A binder for this site on the bacterial protein ElaA faces a mixed surface, where aromatic and aliphatic side chains lie among charged and polar groups. Covering the greasy parts is generally favorable, but any polar group stripped of water needs a new partner. All structures and binding effects described here are computed predictions, not experimental findings.

The target's sequence: MQWQSRRFSELSASTLYQLLRLRVDVFVVEQQCAYPELDGKDCHPDARHLLAYNDAGDLLAYARLLPPGLSYAEPSIGRVLVNPAFRQHGTGKALMKQAISLCQQYWPHQAIKIGAQEYLSSFYHALGFVAVSDMYLEDDIPHVDMLLSQQ

The starting minibinder, 77 residues long: MSEEEREKLKEYKKLRKELKKEIAELRKIASNLSEEEQEREIEKIVDEMHKKYPAFSKAFIKRIAYFLFGEYIANRY

Folding the sequences together gives this model.
Amino acid sequence: MQWQSRRFSELSASTLYQLLRLRVDVFVVEQQCAYPELDGKDCHPDARHLLAYNDAGDLLAYARLLPPGLSYAEPSIGRVLVNPAFRQHGTGKALMKQAISLCQQYWPHQAIKIGAQEYLSSFYHALGFVAVSDMYLEDDIPHVDMLLSQQ
Amino acid sequence: MSEEEREKLKEYKKLRKELKKEIAELRKIASNLSEEEQEREIEKIVDEMHKKYPAFSKAFIKRIAYFLFGEYIANRY
């Protein structure tokens, strides 16, 4: 698995289009959830776009890493997805481990926050995240906020 | 949080528990099923859950069902 972490300004137009198309295909089309998926945070100078490729150059997985103060007081990981065309056991776990490592590198000595869809809470818990809110609805989907404490 | 939202979250907890039970039963026999037969059985469970819990879309119920089944289905994580 080949990893790239890019600022918005470091993305080519074709790479940006590829990752945004994948995000929209998954979060809007596949999940049948109409919302402004391009939320204006992608172009923040400190935001990072984490990309995983196979040896053939296919985009396997993606996450967006946001700096403290943009979505939450803490750094956050969002837009976490595995490309449905390249599903493999453990890709989501590998993506999250890389995302956590990079957040700790970029924003050391801080917790990491996720607004998780509730049905995925056990997956995030296995990575060390713990629930820090009651369950709530966002876009009619149950969510829970989860926090990975600094170590 | 509104009373309507509280009721929807209450319904979600029931759906999640029931769906977890149904998918666990399917997983017990999954090795005897083709990939297409597994998909058809999951779709039957999704249709039944949607009928019982119409406040949640088939797409949403299906997403949870595939996560519980362990098919490494693409989702938000």

Each mutant edits the baseline, the best binder so far, and is compared with it.

Were the binder to carry tyrosine 12 to lysine, how would it fare? Likely far worse than the baseline. In the binder's first helix, Tyr12 lies against the target's Glu118, Met135 and Pro142 and hydrogen-bonds to Glu118 and the Tyr119 backbone. The mutant cannot be placed reliably on the target, suggesting that a flexible cation is no substitute for the phenol ring.

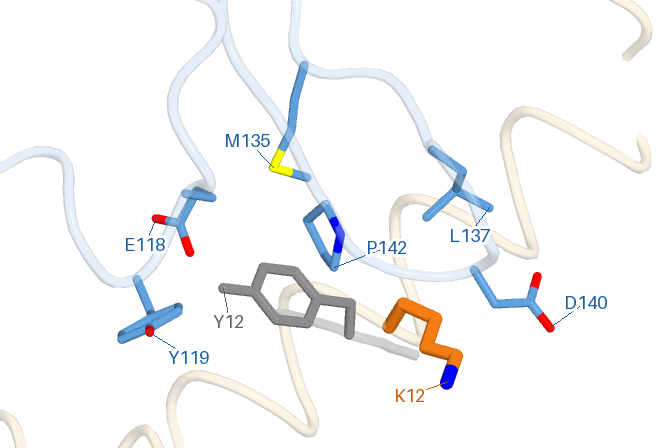
Tyrosine 12 to lysine, with the old side chain gray, the new one orange and target residues, including Glu118, Met135 and Pro142, blue. Each close-up shows one of several predicted models, with close polar atoms joined by dashes; the text goes by what most predictions agree on, which may be fewer bonds.

What are tyrosine 66 to histidine and tyrosine 77 to lysine likely to do to binding? Likely enhance it, and this mutant becomes the baseline. Neither tyrosine has a lasting partner. His66, in the third helix, only grazes the target's Arg87, but terminal Lys77 meets the target's Gly115, hydrogen-bonds to Tyr136 and forms a salt bridge with Glu138. Charge pairing is a plausible cause, though neither edit is tested alone.

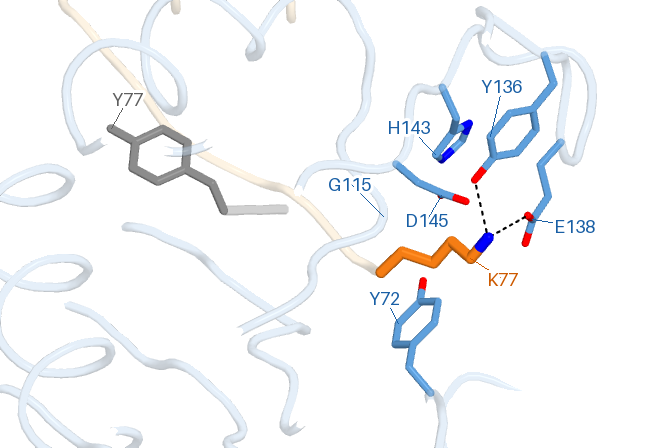
Tyrosine 77 to lysine near the target's Gly115, Tyr136 and Glu138, with the old binder laid onto the new pose.

Does leucine 9 to isoleucine improve affinity? No, predicted affinity is steady, and the baseline stays. This first-helix position keeps the target's Met135 and Leu137 but loses Pro142, a contact it can apparently spare.

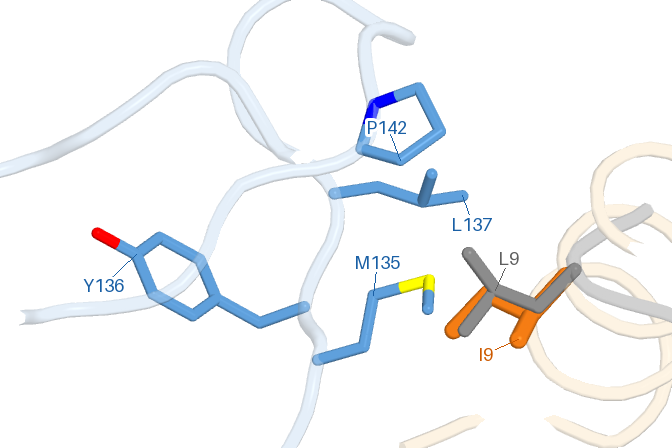
Leucine 9 to isoleucine beside the target's Met135, Leu137 and Pro142.

Do glutamate 5 to isoleucine and asparagine 75 to serine hurt or help? Neither, by prediction, so they are not kept. Either residue 5 touches the target's Leu137. In the binder's strand, Asn75 pairs with the backbone of the target's Arg79 and Val80 and hydrogen-bonds to those of Gly115 and Gln117. Serine retains only the Val80 pairing, though new packing by the binder's Ala59 and Ile73 may compensate.

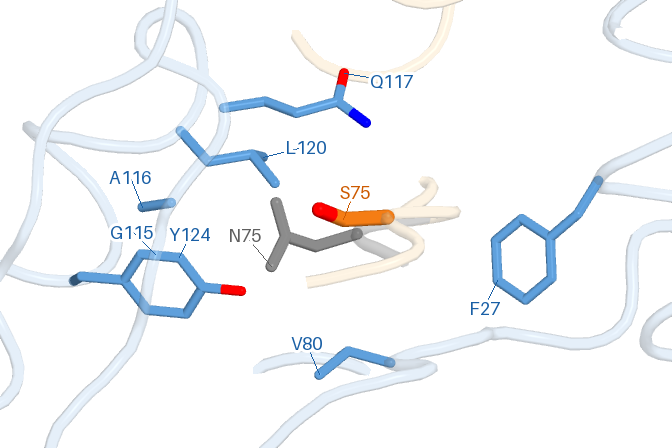
Asparagine 75 to serine among the target's Val80, Gly115, Gln117 and Leu120.

Do tyrosine 12 to phenylalanine and phenylalanine 67 to glutamate hurt binding? Yes, predicted binding suffers greatly, and no dependable complex emerges. The first edit removes a hydrogen-bonding hydroxyl. The second puts a charge where the binder's third helix meets the target's hydrophobic Tyr119, Leu120 and Phe123. Either could be responsible.

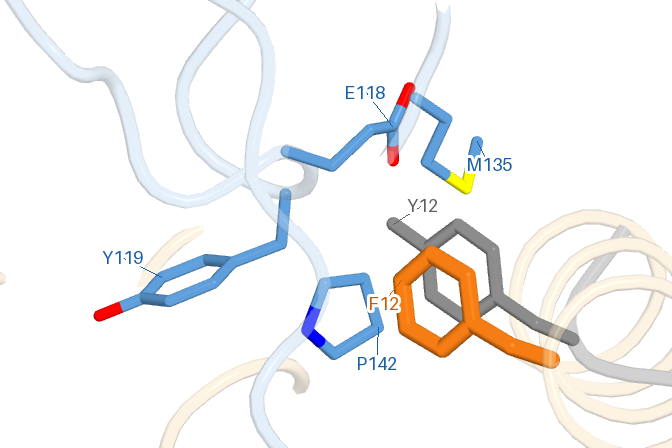
Tyrosine 12 to phenylalanine beside the target's Glu118, Tyr119, Met135 and Pro142.

How would a binder carrying arginine 76 to proline fare? Likely better, and it becomes the baseline. This loop position gives up a salt bridge with the target's Asp139 and contact with Tyr35, keeps Phe27 and its backbone bonds to Arg79, and gains Gln117. The binder's Ala74 backbone also bonds to the target's Gln31. Proline restricts the backbone, which may hold this segment in a suitable shape.

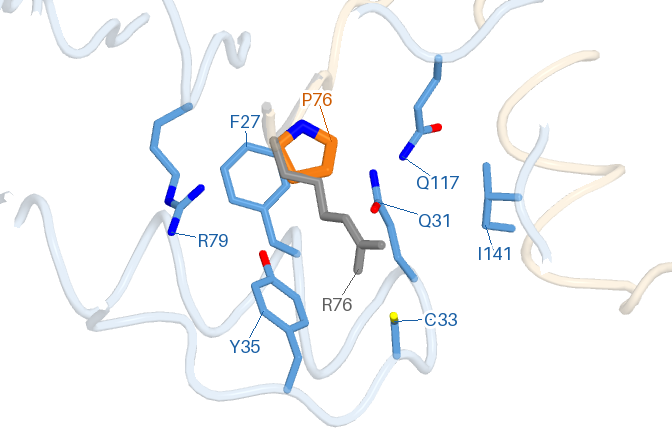
Arginine 76 to proline near the target's Phe27, Tyr35, Arg79 and Gln117.

What's phenylalanine 60 to leucine likely to do to binding? Likely diminish it. From the binder's third helix, Phe60 rests on the target's Ile141 and Pro142. Leucine scarcely reaches them, so looser packing is the probable cost.

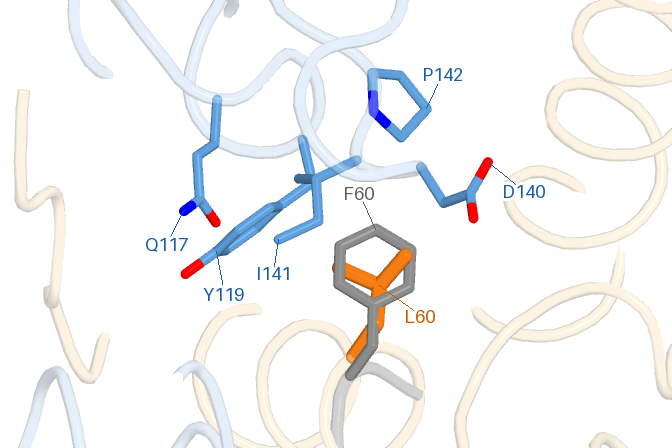
Phenylalanine 60 to leucine beside the target's Ile141 and Pro142.

Would arginine 63 to histidine improve affinity? No, modelled affinity holds level, and arginine stays. In the third helix, Arg63 hydrogen-bonds to the target's Gln31 and lies against Tyr119. Histidine keeps only packing with Gln31, so arginine's particular contacts seem replaceable.

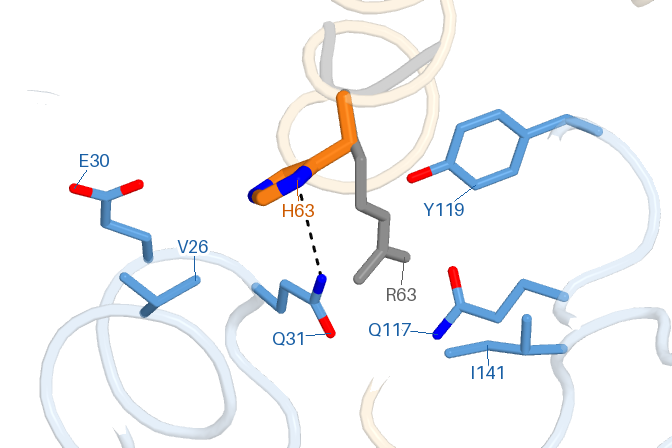
Arginine 63 to histidine near the target's Gln31, Gln117 and Tyr119.

Does glycine 70 to aspartate hurt or help? It is predicted to help, and it joins the baseline. Glycine at this third-helix position has no steady partner, whereas aspartate forms a salt bridge with the target's Arg87, plausibly the source of the gain. The binder's Tyr72 also adds a hydrogen bond to the target's Val82 backbone, while a Pro76 backbone bond to the target's Arg79 lapses.

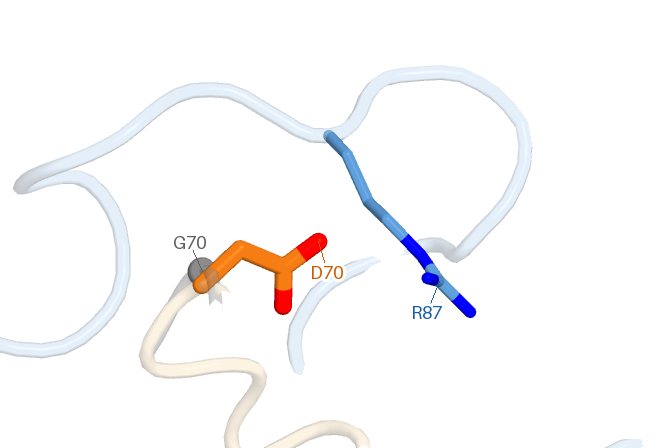
Glycine 70 to aspartate beside the target's Arg87.

Does phenylalanine 60 to asparagine hurt binding? Yes, it is expected to. In this baseline the ring touches the target's Tyr119, Ile141 and Pro142. Asparagine reaches only Ile141, and a small polar amide probably covers this greasy patch poorly.

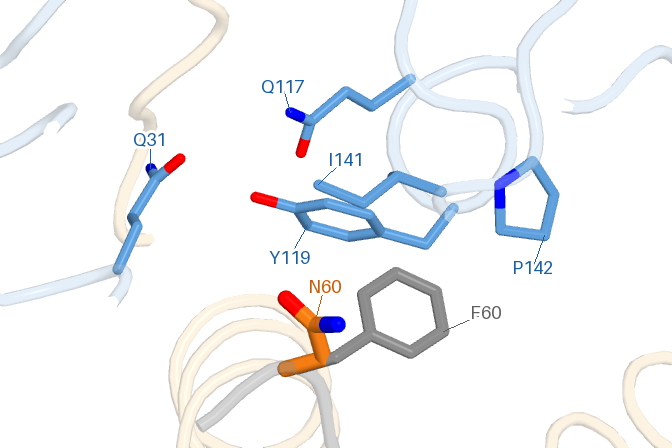
Phenylalanine 60 to asparagine near the target's Tyr119, Ile141 and Pro142.

Were the binder to carry glutamate 5 to arginine, how would it compare? Likely on par with the baseline, which stands. Both side chains touch the target's Leu137 from the first helix, so charge seems to matter little here.

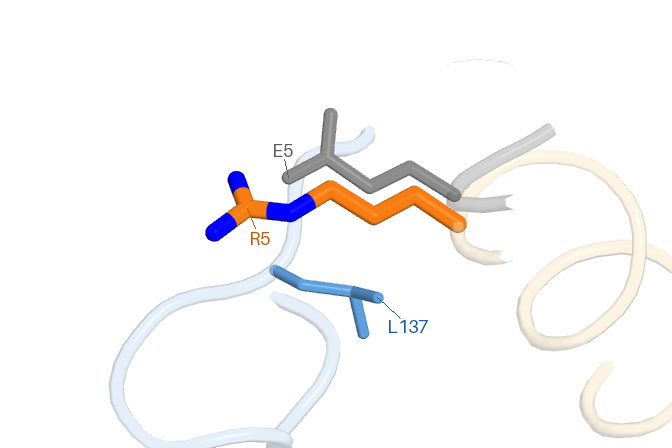
Glutamate 5 to arginine beside the target's Leu137.

What's glutamate 71 to methionine likely to do to binding? Likely nothing, and it is not kept. The binder's loop residue Glu71 lies against the target's His89 and Phe123. Methionine merely brushes Phe123, so its greasier side chain apparently finds little to cover.

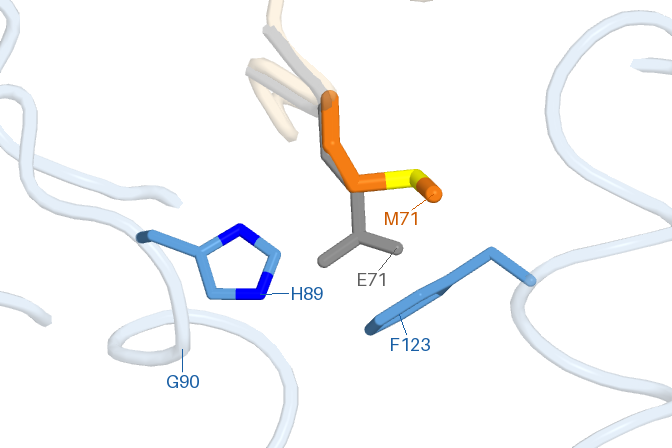
Glutamate 71 to methionine near the target's His89, Gly90 and Phe123.

Do lysine 8 to histidine and phenylalanine 60 to tyrosine improve affinity? No, computed affinity is steady, and neither is carried forward. In the first helix, His8 still touches the target's Leu137 but trades a salt bridge with Asp140 for a hydrogen bond to its backbone. Tyr60 preserves the ring's contacts with the target's Tyr119, Ile141 and Pro142, consistent with little net change.

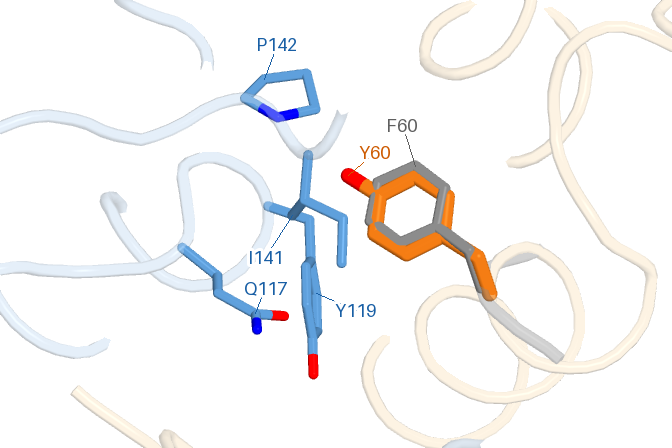
Phenylalanine 60 to tyrosine beside the target's Tyr119, Ile141 and Pro142.

Does aspartate 70 to asparagine hurt or help? It hurts predicted binding. The amide is similar in size but neutral, and the salt bridge with the target's Arg87 disappears, as does the hold of the binder's Tyr72 on the target's Val82. This points to charge as aspartate's contribution.

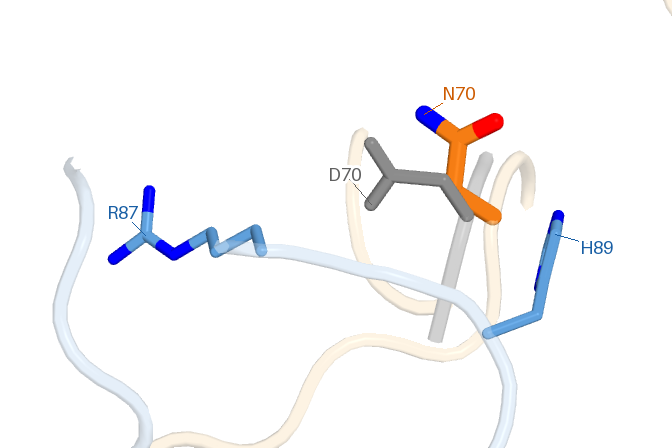
Aspartate 70 to asparagine near the target's Arg87 and His89.

Does arginine 63 to valine hurt binding? Yes, modelled binding weakens. Valine still touches the target's Tyr119 but loses Gln31 and the hydrogen bond arginine makes to Gln117 in this baseline. Since histidine keeps Gln31 and is tolerated, a polar side chain with enough reach may be what counts.

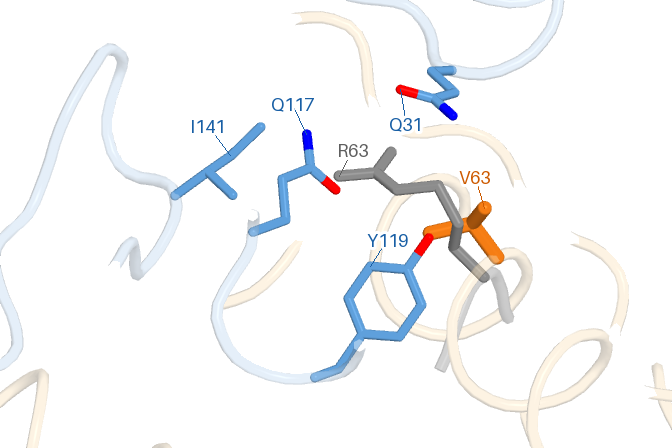
Arginine 63 to valine among the target's Gln31, Gln117 and Tyr119.

How would the binder fare with glutamate 5 to lysine and phenylalanine 67 to isoleucine? Likely far worse. Lys5 keeps the target's Leu137, while Ile67 keeps the target's Tyr119 and Leu120 but loses Phe123. Because position 5 tolerates arginine, suspicion falls on the missing ring, although this mutant does not isolate it.

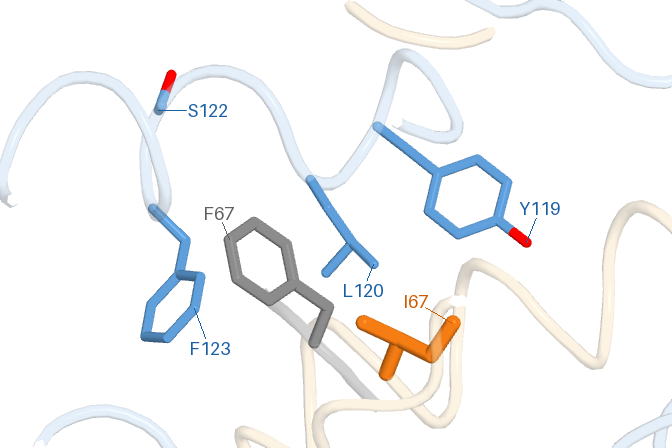
Phenylalanine 67 to isoleucine beside the target's Tyr119, Leu120 and Phe123.

What's asparagine 75 to glutamine likely to do to binding? Likely very little, so asparagine stays. The longer amide preserves backbone pairing with the target's Arg79 and Val80 and the bonds to Gly115 and Gln117. Its packing shifts, but the site seems to have room.

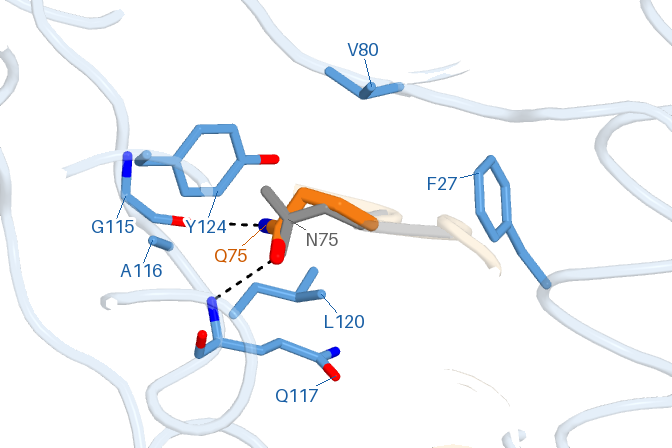
Asparagine 75 to glutamine among the target's Val80, Gly115, Ala116 and Gln117.

Would phenylalanine 60 to isoleucine improve affinity? No, expected affinity is about the same, and the baseline holds. Isoleucine touches only the target's Ile141, but the binder's Phe56 takes up the target's Pro142. That may compensate, though the contacts do not fully explain why isoleucine is tolerated when leucine is not.

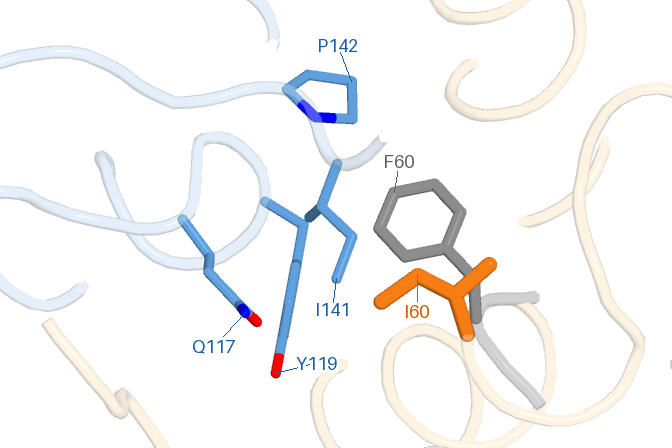
Phenylalanine 60 to isoleucine near the target's Tyr119, Ile141 and Pro142.

Does tyrosine 12 to leucine hurt or help? It is predicted to hurt badly. Leucine retains only the target's Pro142, losing Met135 and the hydrogen bonds to Glu118 and the Tyr119 backbone. Hydrophobic bulk alone appears insufficient here.

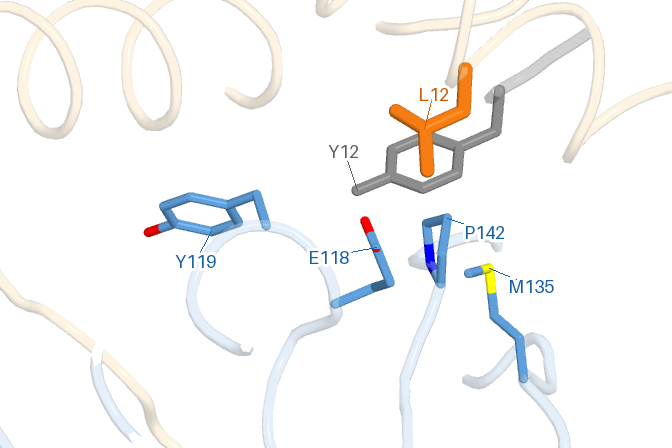
Tyrosine 12 to leucine beside the target's Glu118, Tyr119, Met135 and Pro142.

The best design carries tyrosine 66 to histidine, glycine 70 to aspartate, arginine 76 to proline and tyrosine 77 to lysine, and is predicted to bind far better than the start.

Its sequence: MSEEEREKLKEYKKLRKELKKEIAELRKIASNLSEEEQEREIEKIVDEMHKKYPAFSKAFIKRIAHFLFDEYIANPK

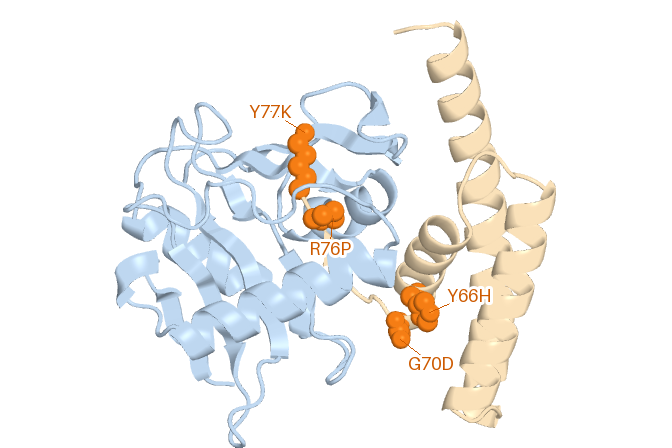
The final complex, with the target pale blue, the binder pale orange and side chains that differ from the start as orange spheres.

The predictions favor a binder anchored by Tyr12, which combines packing and hydrogen bonding around the target's Glu118, and probably by Phe67, against the target's Tyr119, Leu120 and Phe123. Binder position 60 suits an aromatic ring or isoleucine near the target's Ile141, and position 63 suits arginine or histidine near the target's Gln31. Around the binder's short strand, which pairs with the target's backbone, they favor a negative charge at 70 facing the target's Arg87, proline at 76, and lysine at 77 facing the target's Glu138, the last tested only alongside histidine at 66.

Binder positions 5, 8, 9, 71 and 75 accept the substitutions tried without predicted gain. The changes to avoid are lysine or leucine at 12, leucine or asparagine at 60, valine at 63, loss of the charge at 70 and, probably, loss of the ring at 67.